Binder variants against a Micromonosporaceae polyketide cyclase / dehydrase and lipid transport protein

Target sequence: MRTLGIAYHRKVEIAAPAEEVARVLRDVAGWPRWNASVARLDRPASGALTVGETVRLKQHRLPENTWTVTRVDGAGFAWTATSPGVRTTGDHQVRPTGPGRSEATLTLRLDGPFARPTALVGGRLIRRYLDMEADGLRREAERDSAR

Starting minibinder sequence: SLEGQIATTEQAIRMYQQEAETIRRIVFAILEAGGSEEEDEVIDEDDDEELFEGLSPLEIEALILAAVVVELIFEAGDLDRIKDELEEELEAAQ

The two are predicted to dock like this:
């Protein structure tokens, strides 16, 4: 079978500085508070998010998985989770779009022989969860910025 | 009892996961017999008709079986939600 992938993207404009939005994203232990798709998140490490650390993430209606952080910078972070037949990459990037304004781009990429079967069975849920993340991020970042 | 319902749900989760693993091994065996791909291709999430493009009959069978695996995994995930609700109910009763 061909090694085929599928990618999902969601952009959201946020009335907050990009640095603040990226900080909200990197604070993964806080995700259950604002990301409605997250049932629970267990981050064993503490302090600044670090490349190579692992985080256990359970989203509603999906199996729990372990995500390994692969990139951390001022714009955001990325992480991957591997299960049989699928490698999933979550990428989170924020750029400034004006004074006190920014745009977040949330990307979920699935690769491997089970990537397209997953899209067939669960693509609607994936898109809904990206919408939940985008909306929750916007509200959380805008609330923190107003302080 | 709530404890009994939780245990039954946990057993069902394990059963679905075991069945998914069995079928997954069949899918991987089929894919090994079919050879390797040279090129990665990423499609738009809205292009469902491209999911089957360019696949041999054997590859299509493997893809269908892989979809069954994904459905079983999602069933286990739905049971996880039910188990969480039962555990909350048990805690509230204590």
């Amino acid at each position: 079978m061909r090694t085929l992938g599928i990618a999902y993207h969601r952009k959201v404009e946020i009335a907050a500085p990009a640095e603040e939005v990226a900080r909200v994203l990197r604070d993964v232990a806080g995700w259950p508070r604002w990301n409605a798709s997250v049932a629970r998140l267990d981050r064993p490490a503490s302090g600044a998010l670090t490349v190579g650390e692992t985080v256990r993430l359970k989203q509603h209606r999906l199996p729990e998985n372990t995500w390994t952080v692969t990139r951390v910078d001022g714009a955001g972070f990325a992480w991957t989770a591997t299960s049989p037949g699928v490698r999933t990459t979550g990428d989170h990037q924020v750029r400034p779009t004006g004074p006190g304004r920014s745009e977040a781009t949330l990307t979920l990429r699935l690769d491997g022989p089970f990537a397209r079967p997953t899209a067939l069975v669960g693509g609607r849920l994936i898109r809904r969860y990206l919408d939940m993340e985008a909306d929750g991020l916007r509200r959380e970042a805008e609330r923190d910025s107003a302080r | 009892s709530l404890e009994g319902q939780i245990a039954t749900t946990e057993q069902a989760i394990r059963m679905y996961q075991q069945e998914a693993e069995t079928i997954r091994r069949i899918v991987f065996a089929i894919l090994e017999a079919g050879g390797s791909e040279e090129e990665d291709e990423v499609i738009d999430e809205d292009d469902d008709e491209e999911l089957f493009e360019g696949l041999s009959p054997l590859e299509i069978e493997a893809l269908i079986l892989a979809a069954v695996v994904v459905e079983l995994i999602f069933e286990a995930g739905d049971l996880d939600r039910i188990k969480d609700e039962l555990e909350e109910e048990l805690e509230a009763a204590q």

All structures and binding outcomes here came from computational prediction, and none was measured.

1. The first mutant carried G34→A in the binder's first helix, where the glycine had no steady contact with the target. Introducing the alanine gave no real shift in predicted binding. The added methyl group found no partner on the target either, which probably explains the result. The starting design remained the template, meaning the best design so far, on which the next mutant was built.

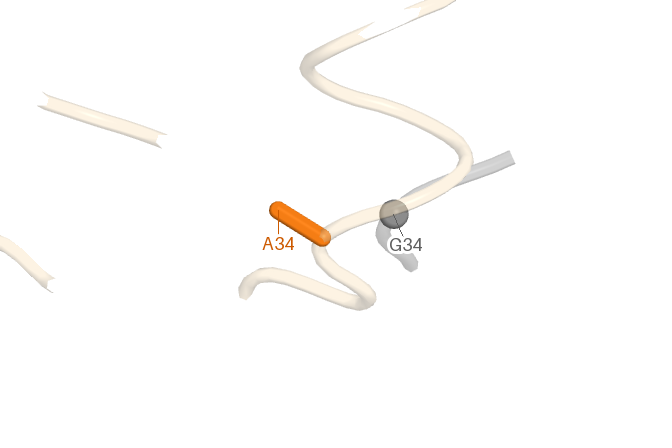
Close-up of G34→A, with the old residue in gray and the new one in orange; target residues are blue in these views, but none is near enough to appear here. These views use one predicted model apiece and draw its polar contacts as dashes; the text counts only contacts that most of the models share.

2. L63→I changed a leucine in the binder's third helix that rested against target P117. It seemed to leave predicted affinity lower, and the template kept its leucine. The mutant could not be placed on the target with confidence, so there were no new contacts to interpret. Isoleucine is just as large but branches nearer the backbone, and that shape may have suited the helix or the target surface less well.

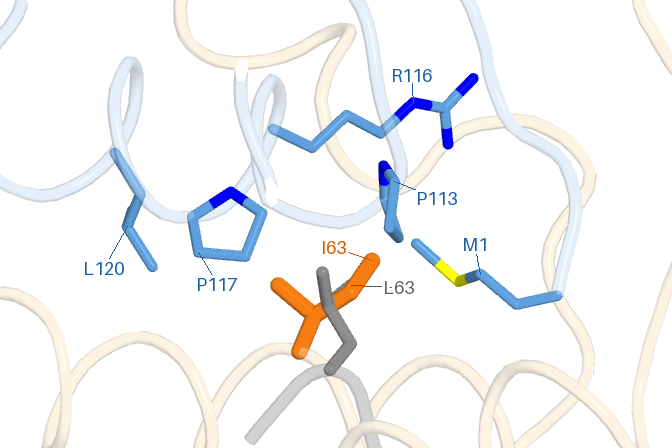
Binder L63→I with target M1, P113, R116, P117 and L120.

3. D84→E lengthened an acidic side chain in the third helix that formed a salt bridge with target R40. The change was about neutral for modelled binding and was not carried forward. The glutamate made no lasting contact with the target, so the contacts do not explain why losing the bridge cost so little. Possibly a negative charge in the neighborhood of R40 was enough.

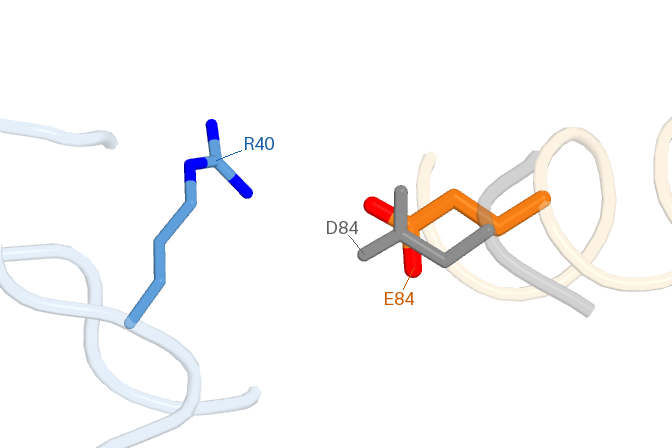
Binder D84→E with target R40.

4. R81→D reversed the charge of a third-helix residue that had no stable partner on the target. The calculations indicated that this favored complex formation, and the mutant became the template. The aspartate formed a salt bridge with target K58, lay against H60 and hydrogen-bonded to the backbone of R61. Elsewhere, binder S36 gained a hydrogen bond to the backbone of target M1 and binder E39 a salt bridge with target R2, while binder I43 lost touch with target R116. The likely reason for the gain was electrostatic, since a patch bearing lysine and arginine should welcome an acid more than another arginine.

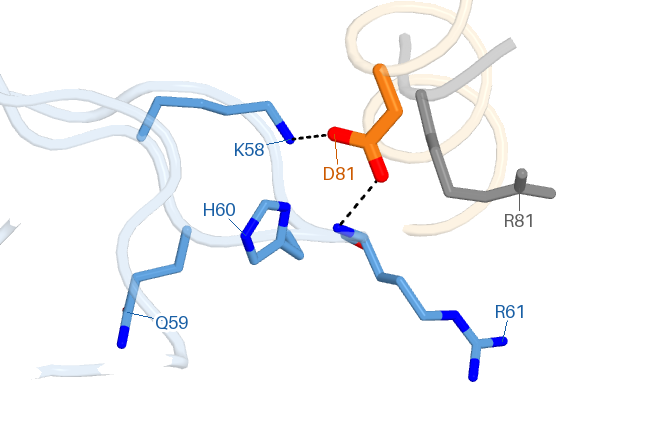
Binder R81→D with target K58, Q59, H60 and R61.

5. E39→R and E41→Q came together in a binder loop. E39 had packed against target R2 and formed a salt bridge with it, while E41 shared a backbone hydrogen bond with target G5. Making both changes produced about the same predicted binding, so the template stood. The new arginine still touched target R2 but brought positive charge close to both R2 and R116. The glutamine kept the backbone bond and added packing on target L4. Either the effects offset each other or neither mattered much.

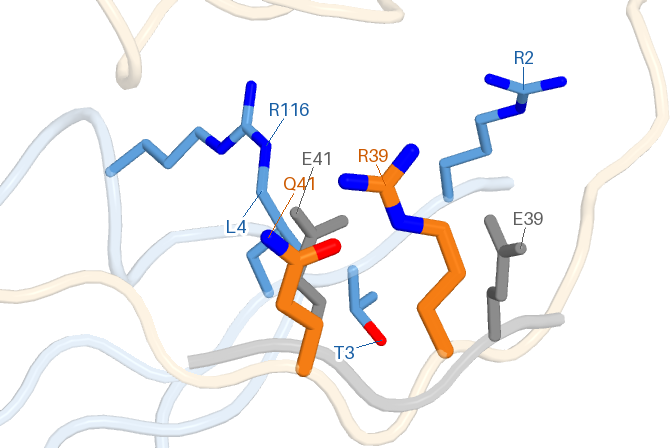
Binder E39→R and E41→Q with target R2, T3, L4 and R116.

6. V70→E put an acid in place of a third-helix valine that sat against target P117, T118 and V121. Computed affinity appeared to stay where it was, and the valine was retained. The glutamate touched the same residues and hydrogen-bonded to T118, while binder F74 picked up target L125. Its methylene groups probably stood in for the valine, and the hydrogen bond may have repaid some of the cost of bringing a charge onto a mostly nonpolar surface.

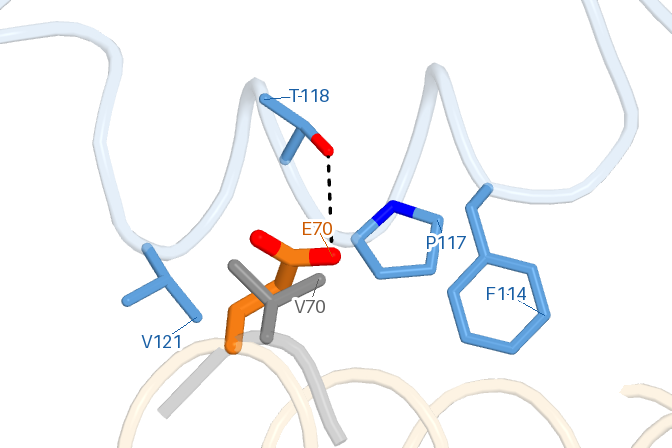
Binder V70→E with target F114, P117, T118 and V121.

7. E38→F replaced a binder loop glutamate that only grazed target T3. The change made little difference to predicted binding and was dropped. The ring lay against target M1, R2 and L4, and binder I43 and I73 gained contacts with target R116 and P84, respectively. However, binder S36 lost its hydrogen bond to target M1, and binder E39 lost its hold on target R2. This looked like an even trade of polar contacts for nonpolar ones.

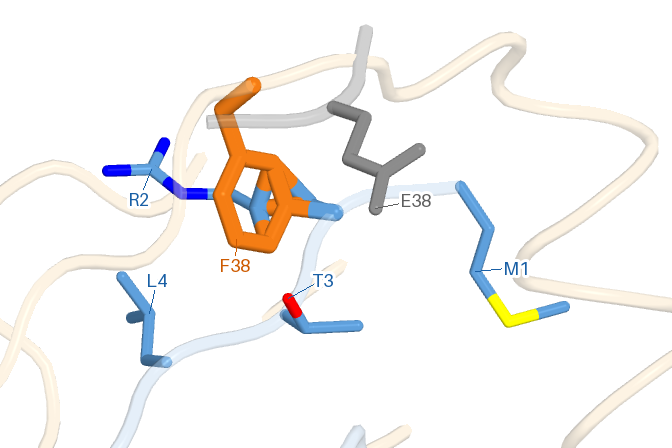
Binder E38→F with target M1, R2, T3 and L4.

8. D80→E added a methylene group to a third-helix aspartate that, in the template, formed a salt bridge with target R40 and leaned on K58. According to the calculations, this strongly favored the complex, and the mutant took over as the template. The glutamate switched partners, packing against target P63 and hydrogen-bonding to the backbone of E64. Packing also appeared between binder V42 and target R109, binder L55 and target R116, and binder I73 and target P84. Since the charge was unchanged, the benefit probably came from reach, with the longer side chain finding a backbone site beyond the aspartate's range.

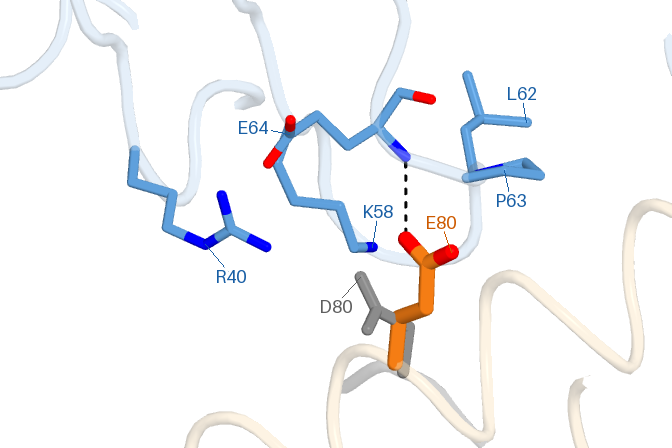
Binder D80→E with target R40, K58, L62, P63 and E64.

9. D84→Q put a neutral amide in place of the binder aspartate that packed against target R40 and formed a salt bridge with it. With the glutamine came a large decline in predicted binding, so the template kept D84. The glutamine still touched target R40 and hydrogen-bonded to it and to the backbone of target A39. Binder E50 and E80 gained contacts with target R116 and K58, respectively, but binder S36 and E59 lost interactions with target M1, as did binder L55 with target R116. Glutamate had been tolerated here, which suggests that charge mattered more than length, although that comparison was made on an earlier template.

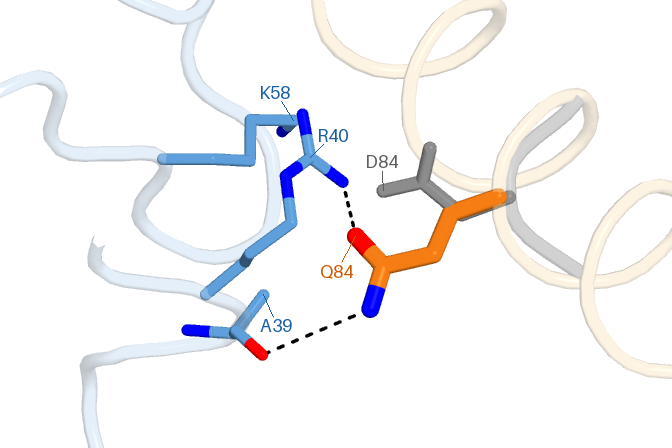
Binder D84→Q with target A39, R40 and K58.

10. E59→F replaced a third-helix glutamate that lay against target M1 and hydrogen-bonded to the backbone of M1 and R2. Modelled affinity came out lower, and the template was unchanged. The phenylalanine made no consistent contact with the target. Binder S36 also lost its hydrogen bond to target M1, and binder L63 its packing on target R116. A phenyl ring cannot replace a carboxylate as a partner for backbone amides, so the change likely loosened the hold on the start of the target chain.

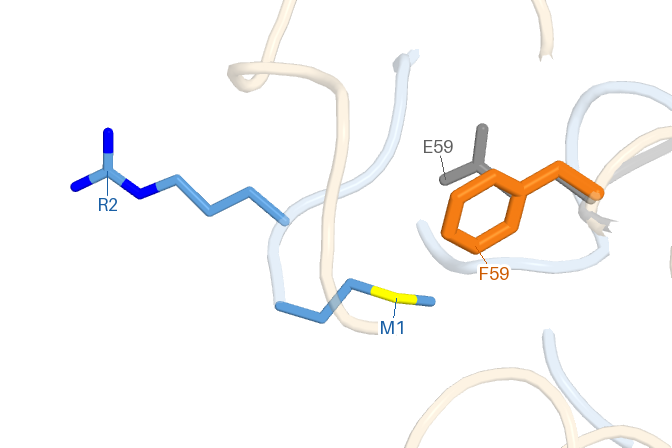
Binder E59→F with target M1 and R2.

11. D46→P changed a residue in the loop after the binder's strand, where the aspartate had no regular contact with the target. The change helped predicted binding and was carried into the template. The proline settled against target I6 and Y8, and its backbone accepted a hydrogen bond from target R127. Binder D44 gained a hydrogen bond to target H9, and binder D48 and L51 gained packing on target L120. Binder V42, I43 and I73 lost contacts with target R109, I6 and P84, respectively. Proline offers a nonpolar ring and restricts the backbone, and both properties may have helped seat this loop beside the target's strand.

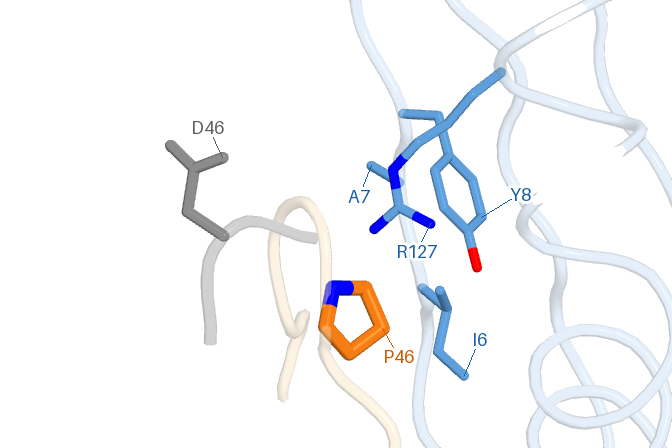
Binder D46→P, with the old binder laid onto the new pose, beside target I6, A7, Y8 and R127.

12. I73→W placed a much larger side chain at a third-helix position that touched target P63. Introducing it brought no appreciable shift in computed binding, and the isoleucine stayed. The tryptophan packed against target P84, V86 and F114 instead of P63, while binder L63 reached target M1 and binder F74 reached target L125. There was apparently room for the ring, but its new packing may only have made up for what it gave away.

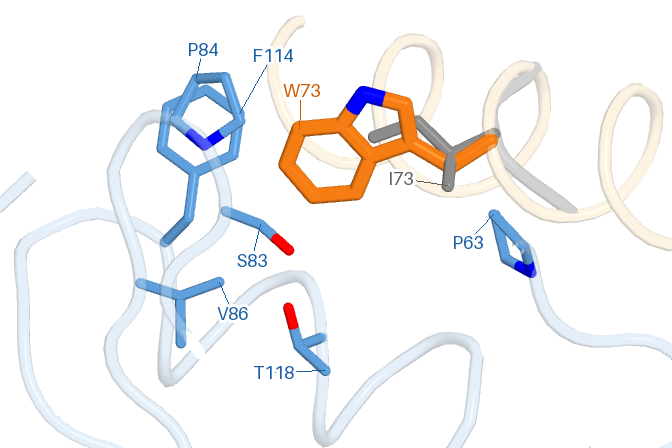
Binder I73→W with target P63, S83, P84, V86, F114 and T118.

13. E41→G and A66→G removed two binder side chains at once. E41, in the loop before the strand, shared a backbone hydrogen bond with target G5, and A66, in the third helix, sat against target F114 and P117. Together they seemed to leave predicted affinity higher, and this mutant became the template. G41 kept the backbone bond, G66 only brushed F114 and P117, and binder L63 gained packing on target L120. The contacts do not clearly explain the gain. A more flexible loop or a slightly resettled helix might have contributed, but neither change was tested alone.

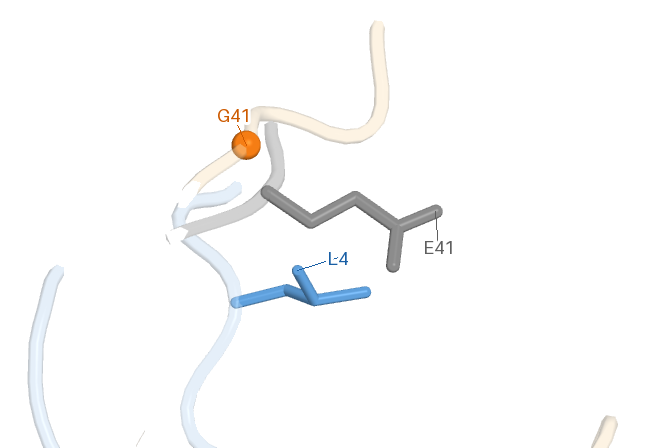
Binder E41→G with target L4.

14. E39→L was paired with A62→M. Binder E39 had packed against target R2 and L4 and formed a salt bridge with R2, while A62, in the third helix, scarcely reached target M1. The pair was neutral for predicted binding, and neither change was kept. The leucine lay along target R2, T3 and L4 and made a backbone hydrogen bond with T3, and the methionine met target M1. Binder G35 and E37 gained backbone bonds to target M1, and binder L31 reached target P113, but binder S36 lost its packing on M1 and binder G54 its bond to R2. This end of the target seemed to accept different arrangements about equally well.

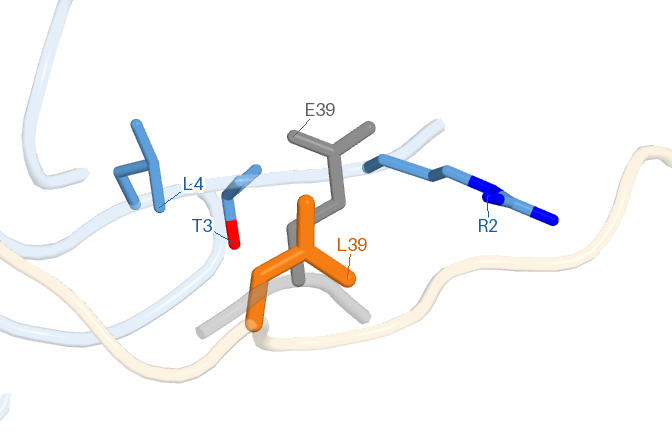
Binder E39→L with target R2, T3 and L4.

15. F74→L shrank a third-helix side chain that rested on target L62, V121 and G122. The calculations indicated little effect on complex formation, and the template kept its phenylalanine. The leucine made only glancing contact with target R61, L62 and V121. Since the thinner packing carried no clear penalty, the aromatic ring was probably not essential.

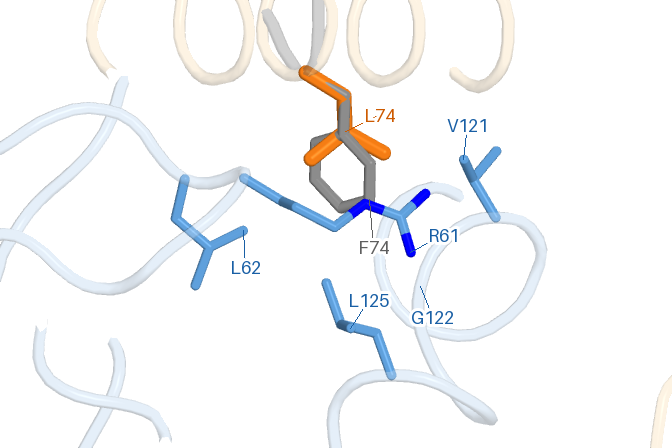
Binder F74→L with target R61, L62, V121, G122 and L125.

16. D44→I replaced an aspartate in the binder's strand that hydrogen-bonded to target H9. Putting in the isoleucine gave much the same predicted binding, so the template stood. The new side chain packed against H9 instead, and binder E45 lost its salt bridge with target R127. Isoleucine generally suits strands, and that preference plus the packing may have balanced the lost polar contacts.

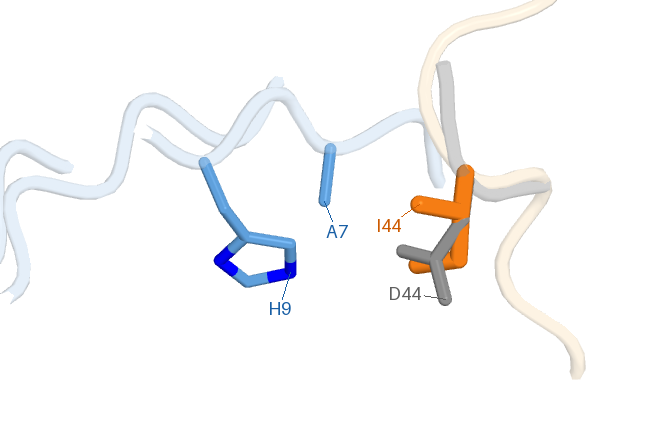
Binder D44→I with target A7 and H9.

The best design overall was mutant 13, which carried R81→D, D80→E, D46→P, E41→G and A66→G. It was predicted to bind far better than the starting design, and its interface was modelled with confidence.

Final sequence: SLEGQIATTEQAIRMYQQEAETIRRIVFAILEAGGSEEEDGVIDEPDDEELFEGLSPLEIEALILGAVVVELIFEAGDLEDIKDELEEELEAAQ

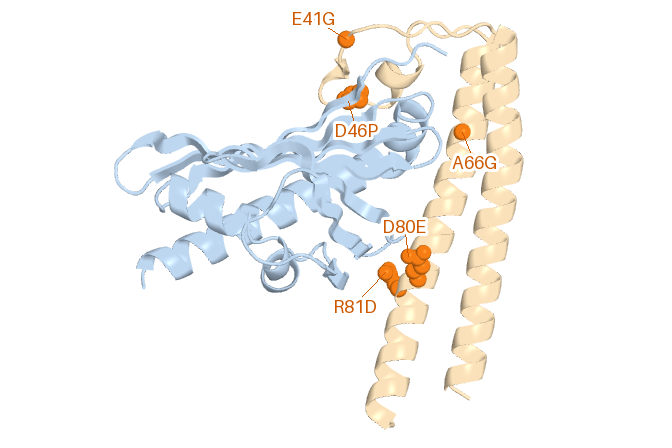
The whole final complex, with the target in pale blue, the binder in pale orange and the side chains that differ from the start as orange spheres.

Against this target, the predictions most clearly favored well-placed acids on the binder's third helix, facing target R40 and the stretch from K58 to E64. That meant aspartate at binder position 81, the longer glutamate at 80 and a negative charge at 84, alongside an untested salt bridge from binder D78 to target R61. They also favored glutamate over phenylalanine at binder position 59, where it could hydrogen-bond to the backbone at the start of the target chain.

Along target G5 to H9, the favored design used backbone hydrogen bonds from binder G41, I43 and E45, followed by a proline at 46 against target I6 and Y8. The largely nonpolar surface from target P113 to V121 was covered by binder R24, V27, F28, L51, L63, V69 and V70, among others, with leucine preferred to isoleucine at 63. Glycines at binder positions 41 and 66 were favored as a pair, with their separate effects unknown.

The predictions argued against isoleucine at binder position 63, phenylalanine at 59, arginine at 81 and especially glutamine at 84. They gave no reward for extra hydrophobic surface at 38, 39, 44, 62 or 73, even where it made new contacts.